# Shaping a minibinder for a DUF6471 domain

The target was a DUF6471 domain-containing protein from Alphaproteobacteria.

Target sequence: MANALDMMANITVKGAWMAETEAAASTDTAEWQARAKNLLKAELKRRGVTYAQLVEKLAVIGVHETEPNIRNKIARGSFTAVFLLQVMAAIGAKELRID

Starting binder sequence: MSKKEKINELIEIIRKDPDLTPSDKESMIRILLDQLNGKKKFSIEDALKALRDVERDAAKNGKPTSEKGMLAFAIAILIIFSS

A model of the two together, with the target as the first chain:
């Protein structure tokens, strides 16, 4: 059960800012896509994973993409939440074996 | 801002999402809290099932899929595993 503390924790400066902007604008999905794109690119850079390597890593877990397609999806920020999870599984999942 | 605080913000976005069913919210939030607390090994299958359930339930209710809610969930997972 949520209580006053949970309600207060749910009202943060950043969270409230994003929620208020969303209510006032129809571009909310685009902002979330841009944030997801920036975080994904930062994580790939931090792990030293190129798009060519990402293609190979995705194939290991049964997700088949071409490098041009991945590049376009990430550049446009148009990828789905499912794709984002699949990428995370591919780059961070030593425990997630597909075979 | 700490990773835990960022995840709590994303959980709130999921909680306030008008296009997610209560059961889909509960499933997503449970996964995130379990990961934050180290209570369960990460399972991409559980996370993907949660997203598939969102899509199924939106279609069943004649409503658009909540891209924002799904992305908030996926971003939270990324933040947890970026350590």
């Amino acid at each position: 059960m949520a209580n006053a503390l949970d309600m207060m924790a749910n009202i943060t400066v950043k969270g409230a800012w994003m929620a208020e902007t969303e209510a006032a604008a129809s571009t909310d999905t685009a902002e979330w896509q841009a944030r997801a794109k920036n975080l994904l690119k930062a994580e790939l850079k931090r792990r030293g994973v190129t798009y060519a390597q990402l293609v190979e890593k995705l194939a290991v877990i049964g997700v088949h993409e071409t490098e041009p397609n991945i590049r376009n999806k990430i550049a446009r920020g148009s990828f789905t939440a499912v794709f984002l999870l699949q990428v995370m599984a591919a780059i961070g999942a030593k425990e997630l074996r597909i075979d | 801002m700490s990773k835990k605080e960022k995840i709590n913000e994303l959980i709130e976005i999921i909680r306030k999402d008008p296009d997610l069913t209560p059961s889909d919210k509960e499933s997503m939030i449970r996964i995130l809290l379990d990961q934050l607390n180290g209570k369960k090994k990460f399972s991409i299958e559980d996370a993907l099932k949660a997203l598939r359930d969102v899509e199924r339930d939106a279609a069943k209710n004649g409503k658009p899929t909540s891209e924002k809610g799904m992305l908030a969930f996926a971003i939270a997972i990324l933040i947890i595993f970026s350590s």

All structures and effects described here are a model's predictions, plausible but never measured.

## Helix 4 and the target's helical face

The first round combined Leu48Phe, Ala74Leu and Leu78Arg in the binder. Leu48 had rested on target Leu85, Ala74 on target Ala81, Leu84 and Leu85, and Leu78 on target Leu39, Glu43 and Met88. Relative to the starting design, the replacements were predicted to strongly disfavor complex formation. The model could not place the variant reliably, leaving no contacts to inspect. Extra bulk and a charge in a largely hydrophobic patch were plausible causes.

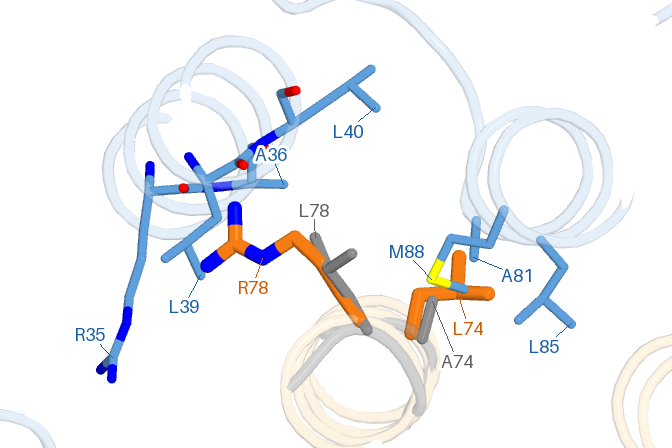
Leu78Arg and Ala74Leu overlaid on the earlier pose near target Leu39, Leu85 and Met88, with old side chains gray, new ones orange and target residues blue. The close-ups each come from a single predicted structure, whose polar contacts are dashed; the text follows the consensus of the predictions, so the two can differ.

Round two brought Met1Pro, Ser23Glu and Ile75Met. Only Ile75 had steady contacts, with target Trp32 and Ala36. Predicted affinity improved, and this variant became the running best. The pose shifted, and Met75 kept both partners while reaching target Arg35 and Leu39. Its longer, flexible chain probably covered the surface better, though the other replacements, still making no steady contact, could have contributed.

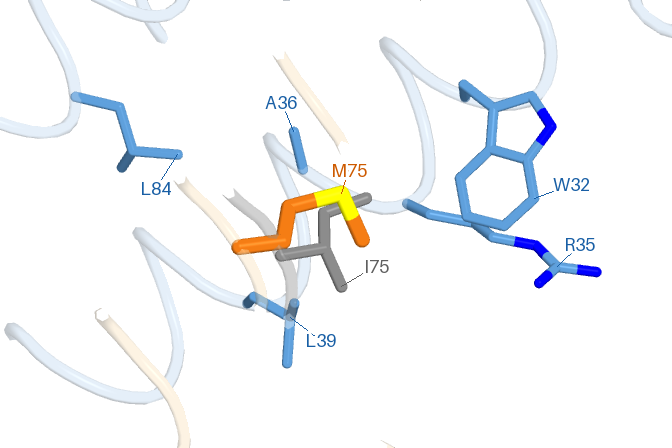
Ile75Met beside target Trp32, Arg35, Ala36 and Leu39.

Round three tried Leu71Ile, Met75Ile and Phe81Thr. Leu71 had touched target Gln33 and Ala81, and Met75 the patch from Trp32 to Leu39. Binder Phe81 had packed against target Leu96 and made a backbone hydrogen bond to target Arg47. In modelled binding, the advantage went to the running best. Ile71 traded Gln33 for Ala36, Ile75 lost Arg35 and Leu39, and Thr81 only grazed target Met88. Shorter reach at 75 and 81 likely cost packing.

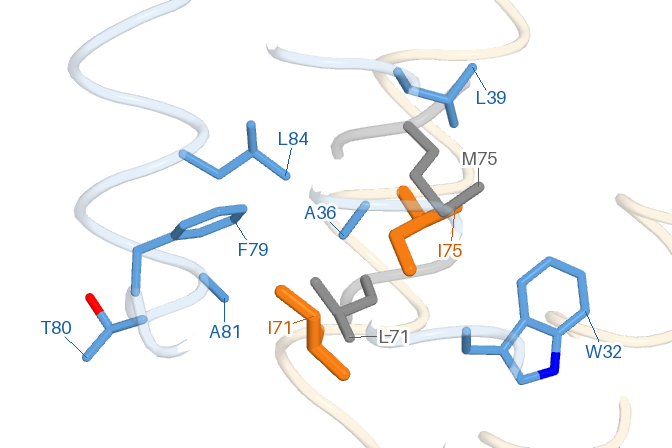
Met75Ile and Leu71Ile near target Trp32, Ala36, Leu39 and Ala81.

In round four, Leu48Ile and Leu71Asp replaced leucines that had lain against target Leu85 and against target Gln33 and Ala81, respectively. The pair was predicted to make complex formation far less favorable. Ile48 kept Leu85 and added target Gln86, but Asp71 scarcely met the target. The binder moved, taking its Leu10, Ile13 and Lys68 off target Trp32. A carboxylate, costly to strip of water, seemed the likelier problem.

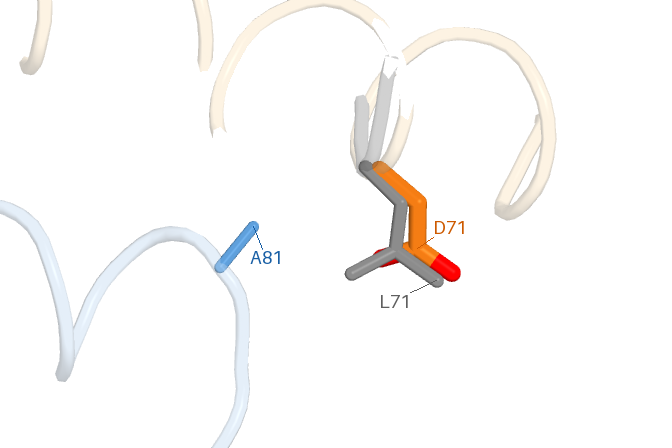
Leu71Asp near target Ala81, with the old binder overlaid on the new pose.

## Helix 3 and target Leu85

Round five paired Phe42Tyr with Ala47Ile. The binder's loop residue Phe42 had packed on target Leu96, while its Ala47 had just brushed target Leu85. Computed affinity was essentially unchanged, and the running best stayed. Ile47 settled onto Leu85, but binder Ile44 lost that contact and Tyr42 loosened from Leu96. Gains and losses may have cancelled.

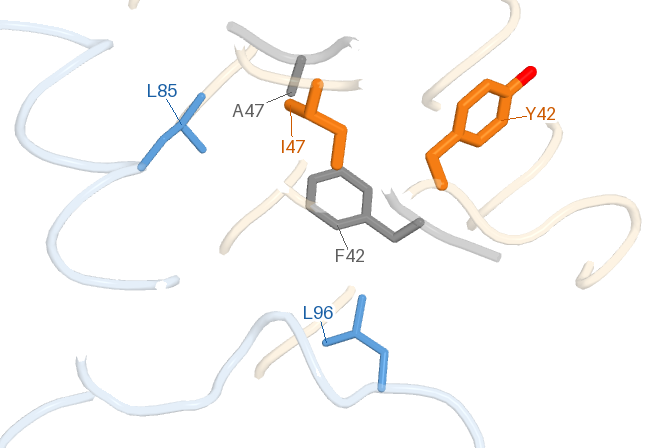
Phe42Tyr and Ala47Ile with target Leu85 and Leu96.

Round six introduced Leu51Ile and Ile77Met. Leu51 had contacted target Ala81, Val82 and Leu85, and Ile77 target Leu85 and Met88. Predicted binding favored the variant, which became the running best. Ile51 held its partners only lightly, and Met77 kept the same ones as before. Nearby, binder Ile44 gained target Met88, binder Ala47 gained target Leu85, and binder Phe81 gained target Glu43, although contacts with target Leu96 and Gln33 were lost. The benefit may have come from neighbors repacking, and neither replacement could be credited alone.

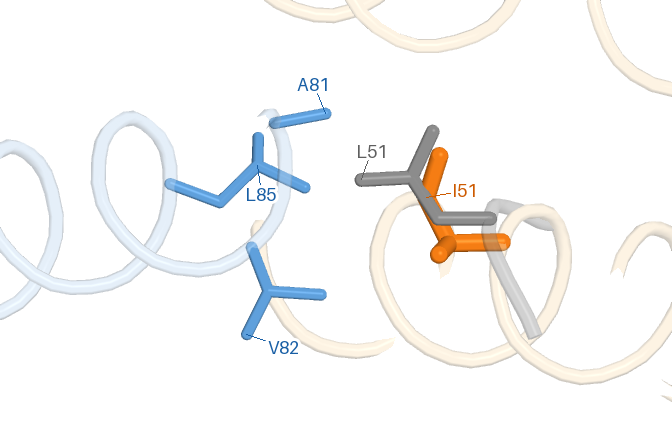
Leu51Ile facing target Ala81, Val82 and Leu85.

## Helix 1 and the end of helix 4

Round seven tested Leu10Glu and Phe42Tyr. Leu10 had leaned on target Trp32, and Phe42 by now only skimmed target Met88. Relative to the running best, the model strongly disfavored this complex. Glu10 formed a salt bridge with target Arg35, and Tyr42 had no steady partner. The pose shifted, and binder Phe81 lost target Glu43, Arg47 and Ile91. Since Tyr42 had appeared in a neutral variant earlier, suspicion fell on trading tryptophan packing for a charge pair.

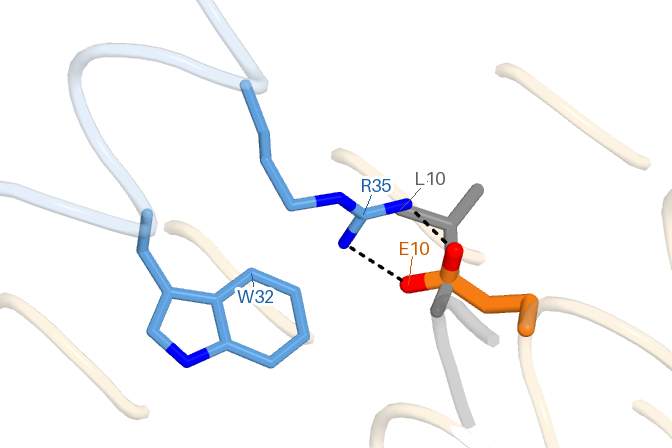
Leu10Glu by target Trp32 and Arg35, with the old binder overlaid on the new pose.

Round eight combined Ile13Tyr and Phe81Lys. Ile13 had packed on target Trp32, and Phe81 on target Glu43, Arg47, Met88, Ile91 and Gly92. Expected affinity fell. Tyr13 kept its packing and added a hydrogen bond to Trp32. Lys81, however, retained only Met88 and brought its positive charge near Arg47, while binder Ser82 lost its hydrogen bond to Glu43. Repulsion and the missing ring probably outweighed any gain.

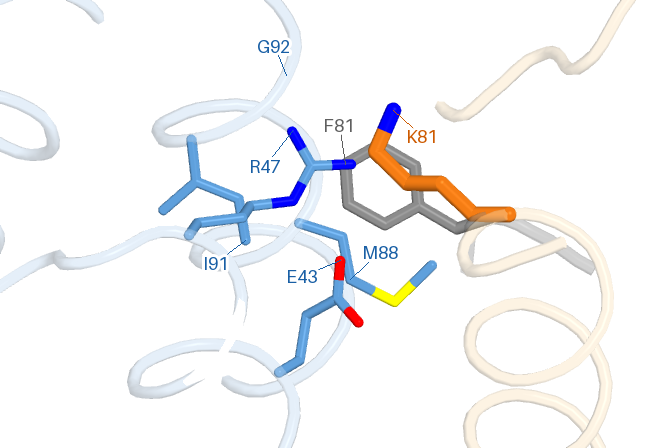
Phe81Lys among target Glu43, Arg47, Met88, Ile91 and Gly92.

Round nine made Ile13Trp, Ile44Met and Met70Trp. Ile13 had touched target Trp32, Ile44 target Leu85, Met88 and Ala89, and Met70 only the edge of target Ala81. The running best held a wide advantage in predicted binding. In a shifted pose, Met44 kept Ala89 and reached target Ala93, giving up Leu85 and Met88. Neither tryptophan found a new partner. Binder Ala47 and Leu48 also left Leu85, suggesting that helix 3 had slipped from its seat.

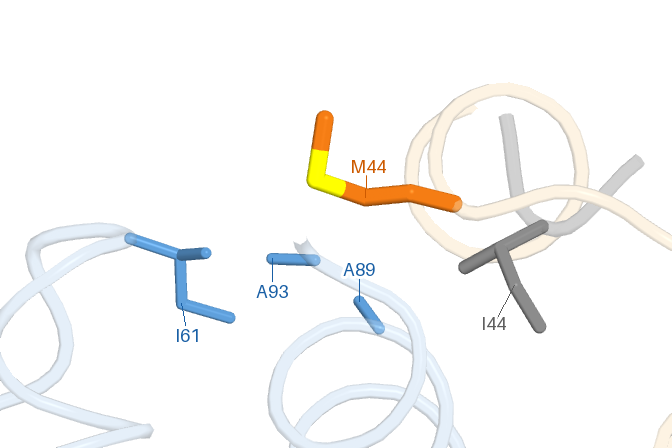
Ile44Met near target Ala89 and Ala93, with the old binder overlaid on the new pose.

Round ten introduced Phe42Val, Met77Val and Phe81Val. Phe42 had grazed target Met88, Met77 had covered target Leu85 and Met88, and Phe81 had spanned the patch between target Glu43 and Gly92. The valines were predicted to disfavor complex formation heavily. Val42 had no steady contact, Val77 lost Met88, and Val81 barely reached target Arg47 and Met88. Valine was hydrophobic enough but apparently too short.

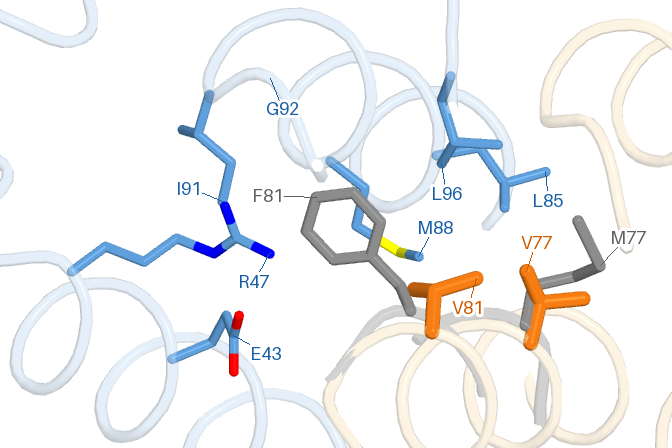
Phe81Val and Met77Val with target Arg47, Leu85 and Met88.

Round eleven joined Ile13Ala, Lys68Met and Phe81Val. Ile13 and Lys68 had both packed on target Trp32, Lys68 also forming a salt bridge with target Asp28, while Phe81 had occupied its patch around target Met88. Modelled affinity dropped sharply. The pose changed, with Ala13 still on Trp32 and Met68 against target Asp28, Thr29 and Trp32, though unable to pair charges. Val81 had no steady contact. Losing both the salt bridge and the ring likely loosened helix 4 at two separate points.

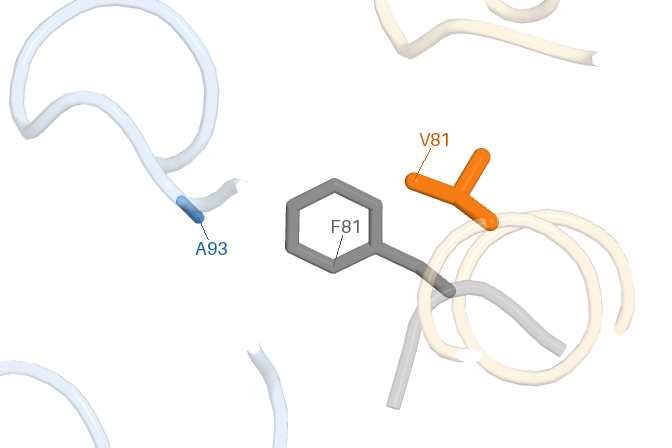
Phe81Val near target Ala93, with the old binder overlaid on the new pose.

## Around target Ala81 and Trp32

In round twelve came Glu9Met and Ala74Glu. Glu9 had formed a salt bridge with target Arg35, and Ala74 had nestled against target Ala81, Leu84 and Leu85. Computed binding favored the running best by a large margin. The binder shifted, with Met9 meeting target Trp17 and Glu74 only skirting target Thr80, Ala81 and Val82. Binder Lys68 lost its salt bridge too. Position 74 probably had little room for a larger, charged side chain, though removing Glu9 may also have hurt.

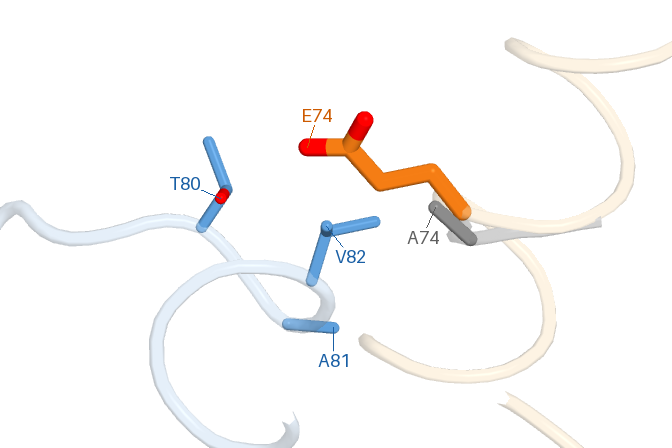
Ala74Glu by target Thr80, Ala81 and Val82, with the old binder overlaid on the new pose.

Round thirteen paired Ile13Leu with Met70Trp, altering residues that had packed on target Trp32 and brushed target Ala81, respectively. Complex formation was predicted to suffer greatly. Both new side chains kept those contacts, yet the pose moved and binder Met77 left target Leu85 and Met88. The local contacts offered little explanation. Trp70 had also appeared in round nine, hinting that its bulk was unwelcome.

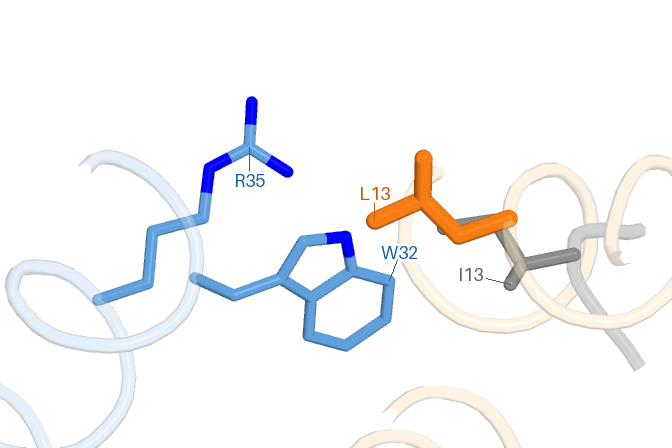
Ile13Leu beside target Trp32 and Arg35.

Round fourteen tried Ile13Ala and Asn61Lys. Ile13 had rested on target Trp32, while Asn61 had no steady partner. Predicted affinity declined. Ala13 still touched Trp32, and Lys61 remained unpaired. Elsewhere, binder Leu71 lost target Ala36 and binder Met77 lost target Leu85. Alanine may have covered the tryptophan less fully, but the contacts did not settle the cause.

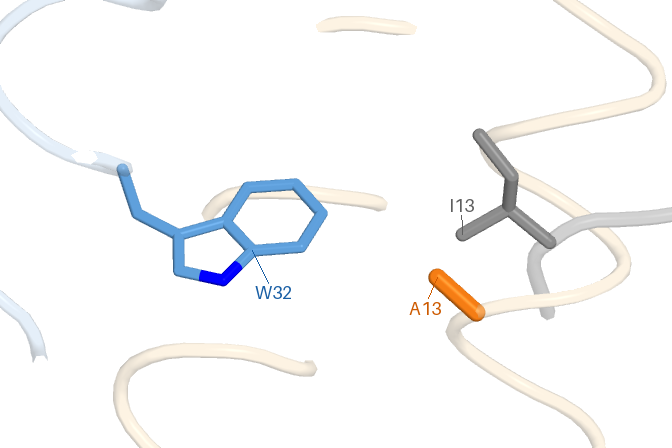
Ile13Ala next to target Trp32.

Round fifteen introduced Met70His and Phe81His. Met70 had lightly touched target Ala81, and binder Phe81 had filled the patch around target Met88. In modelled binding, the running best came out ahead. His70 remained marginal, His81 only grazed target Arg47 and Met88, and binder Met77 lost its packing. A smaller, more polar ring seemed a poor substitute for phenylalanine.

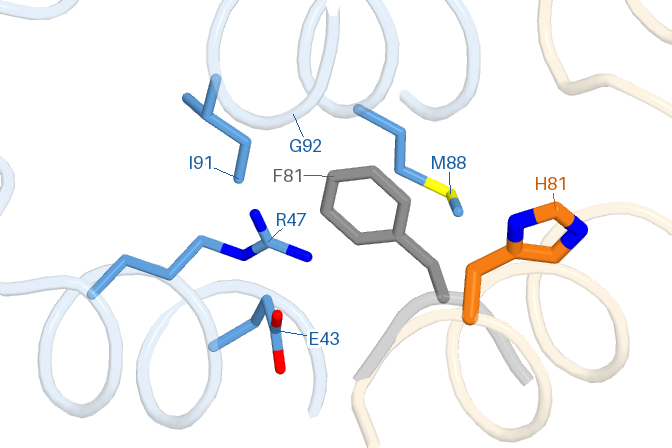
Phe81His among target Glu43, Arg47, Met88, Ile91 and Gly92.

Round sixteen combined Ala74Tyr, Met75Phe and Met77Asn. Ala74 had sat against target Ala81, Leu84 and Leu85, Met75 along the stretch from target Trp32 to Leu39, and Met77 on target Leu85 and Met88. The replacements were predicted to work strongly against complex formation. No dependable pose emerged. Crowding by two rings, or a polar amide on hydrophobic surface, could have been responsible.

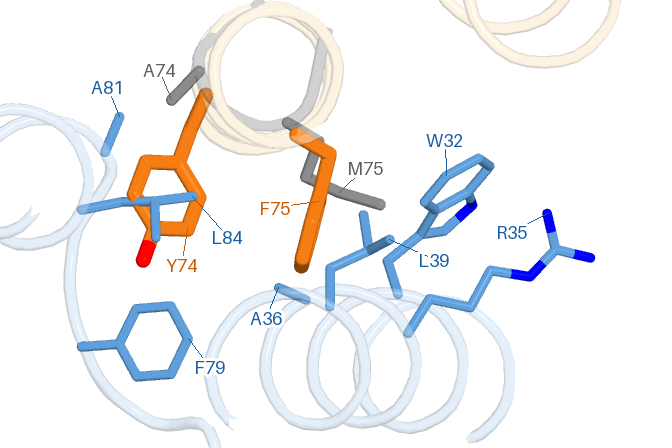
Met75Phe and Ala74Tyr overlaid on the earlier pose near target Trp32, Leu39, Ala81 and Leu84.

Round seventeen made Ile13Leu, Ala47Lys and Leu71Phe. Ile13 had touched target Trp32, Ala47 target Leu85, and Leu71 target Trp32 and Ala36. Expected affinity was much reduced. In the altered pose, Leu13 kept Trp32, Lys47 had no steady contact, and Phe71 retained only Ala36. Binder Lys68 lost both Trp32 and its salt bridge to target Asp28. A charge beside Leu85 and extra bulk at 71 may each have unseated the binder.

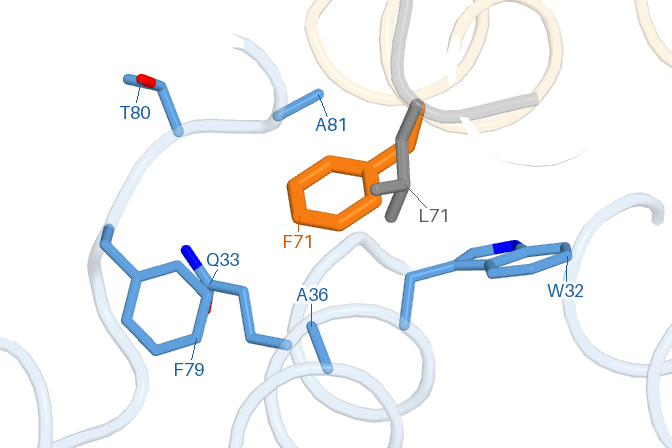
Leu71Phe near target Trp32 and Ala36, with the old binder overlaid on the new pose.

## The whole interface

The best design overall came from round six and carried Met1Pro, Ser23Glu, Leu51Ile, Ile75Met and Ile77Met. It was predicted to bind far better than the starting design, with a confidently modelled interface.

Final binder sequence: PSKKEKINELIEIIRKDPDLTPEDKESMIRILLDQLNGKKKFSIEDALKAIRDVERDAAKNGKPTSEKGMLAFAMAMLIIFSS

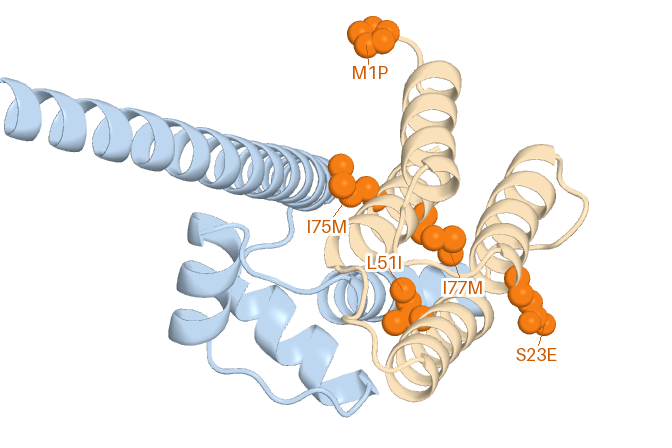
The final complex, with the target pale blue, the binder pale orange and side chains changed from the start shown as orange spheres.

Because replacements always came in groups, preferences at single positions remained inferences. The predictions favored a closely fitted hydrophobic face on binder helix 4: leucine at 71, a small alanine at 74, flexible methionines at 75 and 77, leucine at 78 and a broad phenylalanine at 81. Binder Leu10 and Ile13 covered target Trp32, while binder Ile44, Ala47 and Leu48 gathered around target Leu85.

Around that core, the favored design paired binder Glu9 with target Arg35, binder Lys68 with target Asp28, and binder Ser82 with target Glu43. The predictions argued against charges at binder positions 10, 47, 71, 74, 78 and 81, extra bulk at 70 and 74, and smaller side chains at 77 and 81.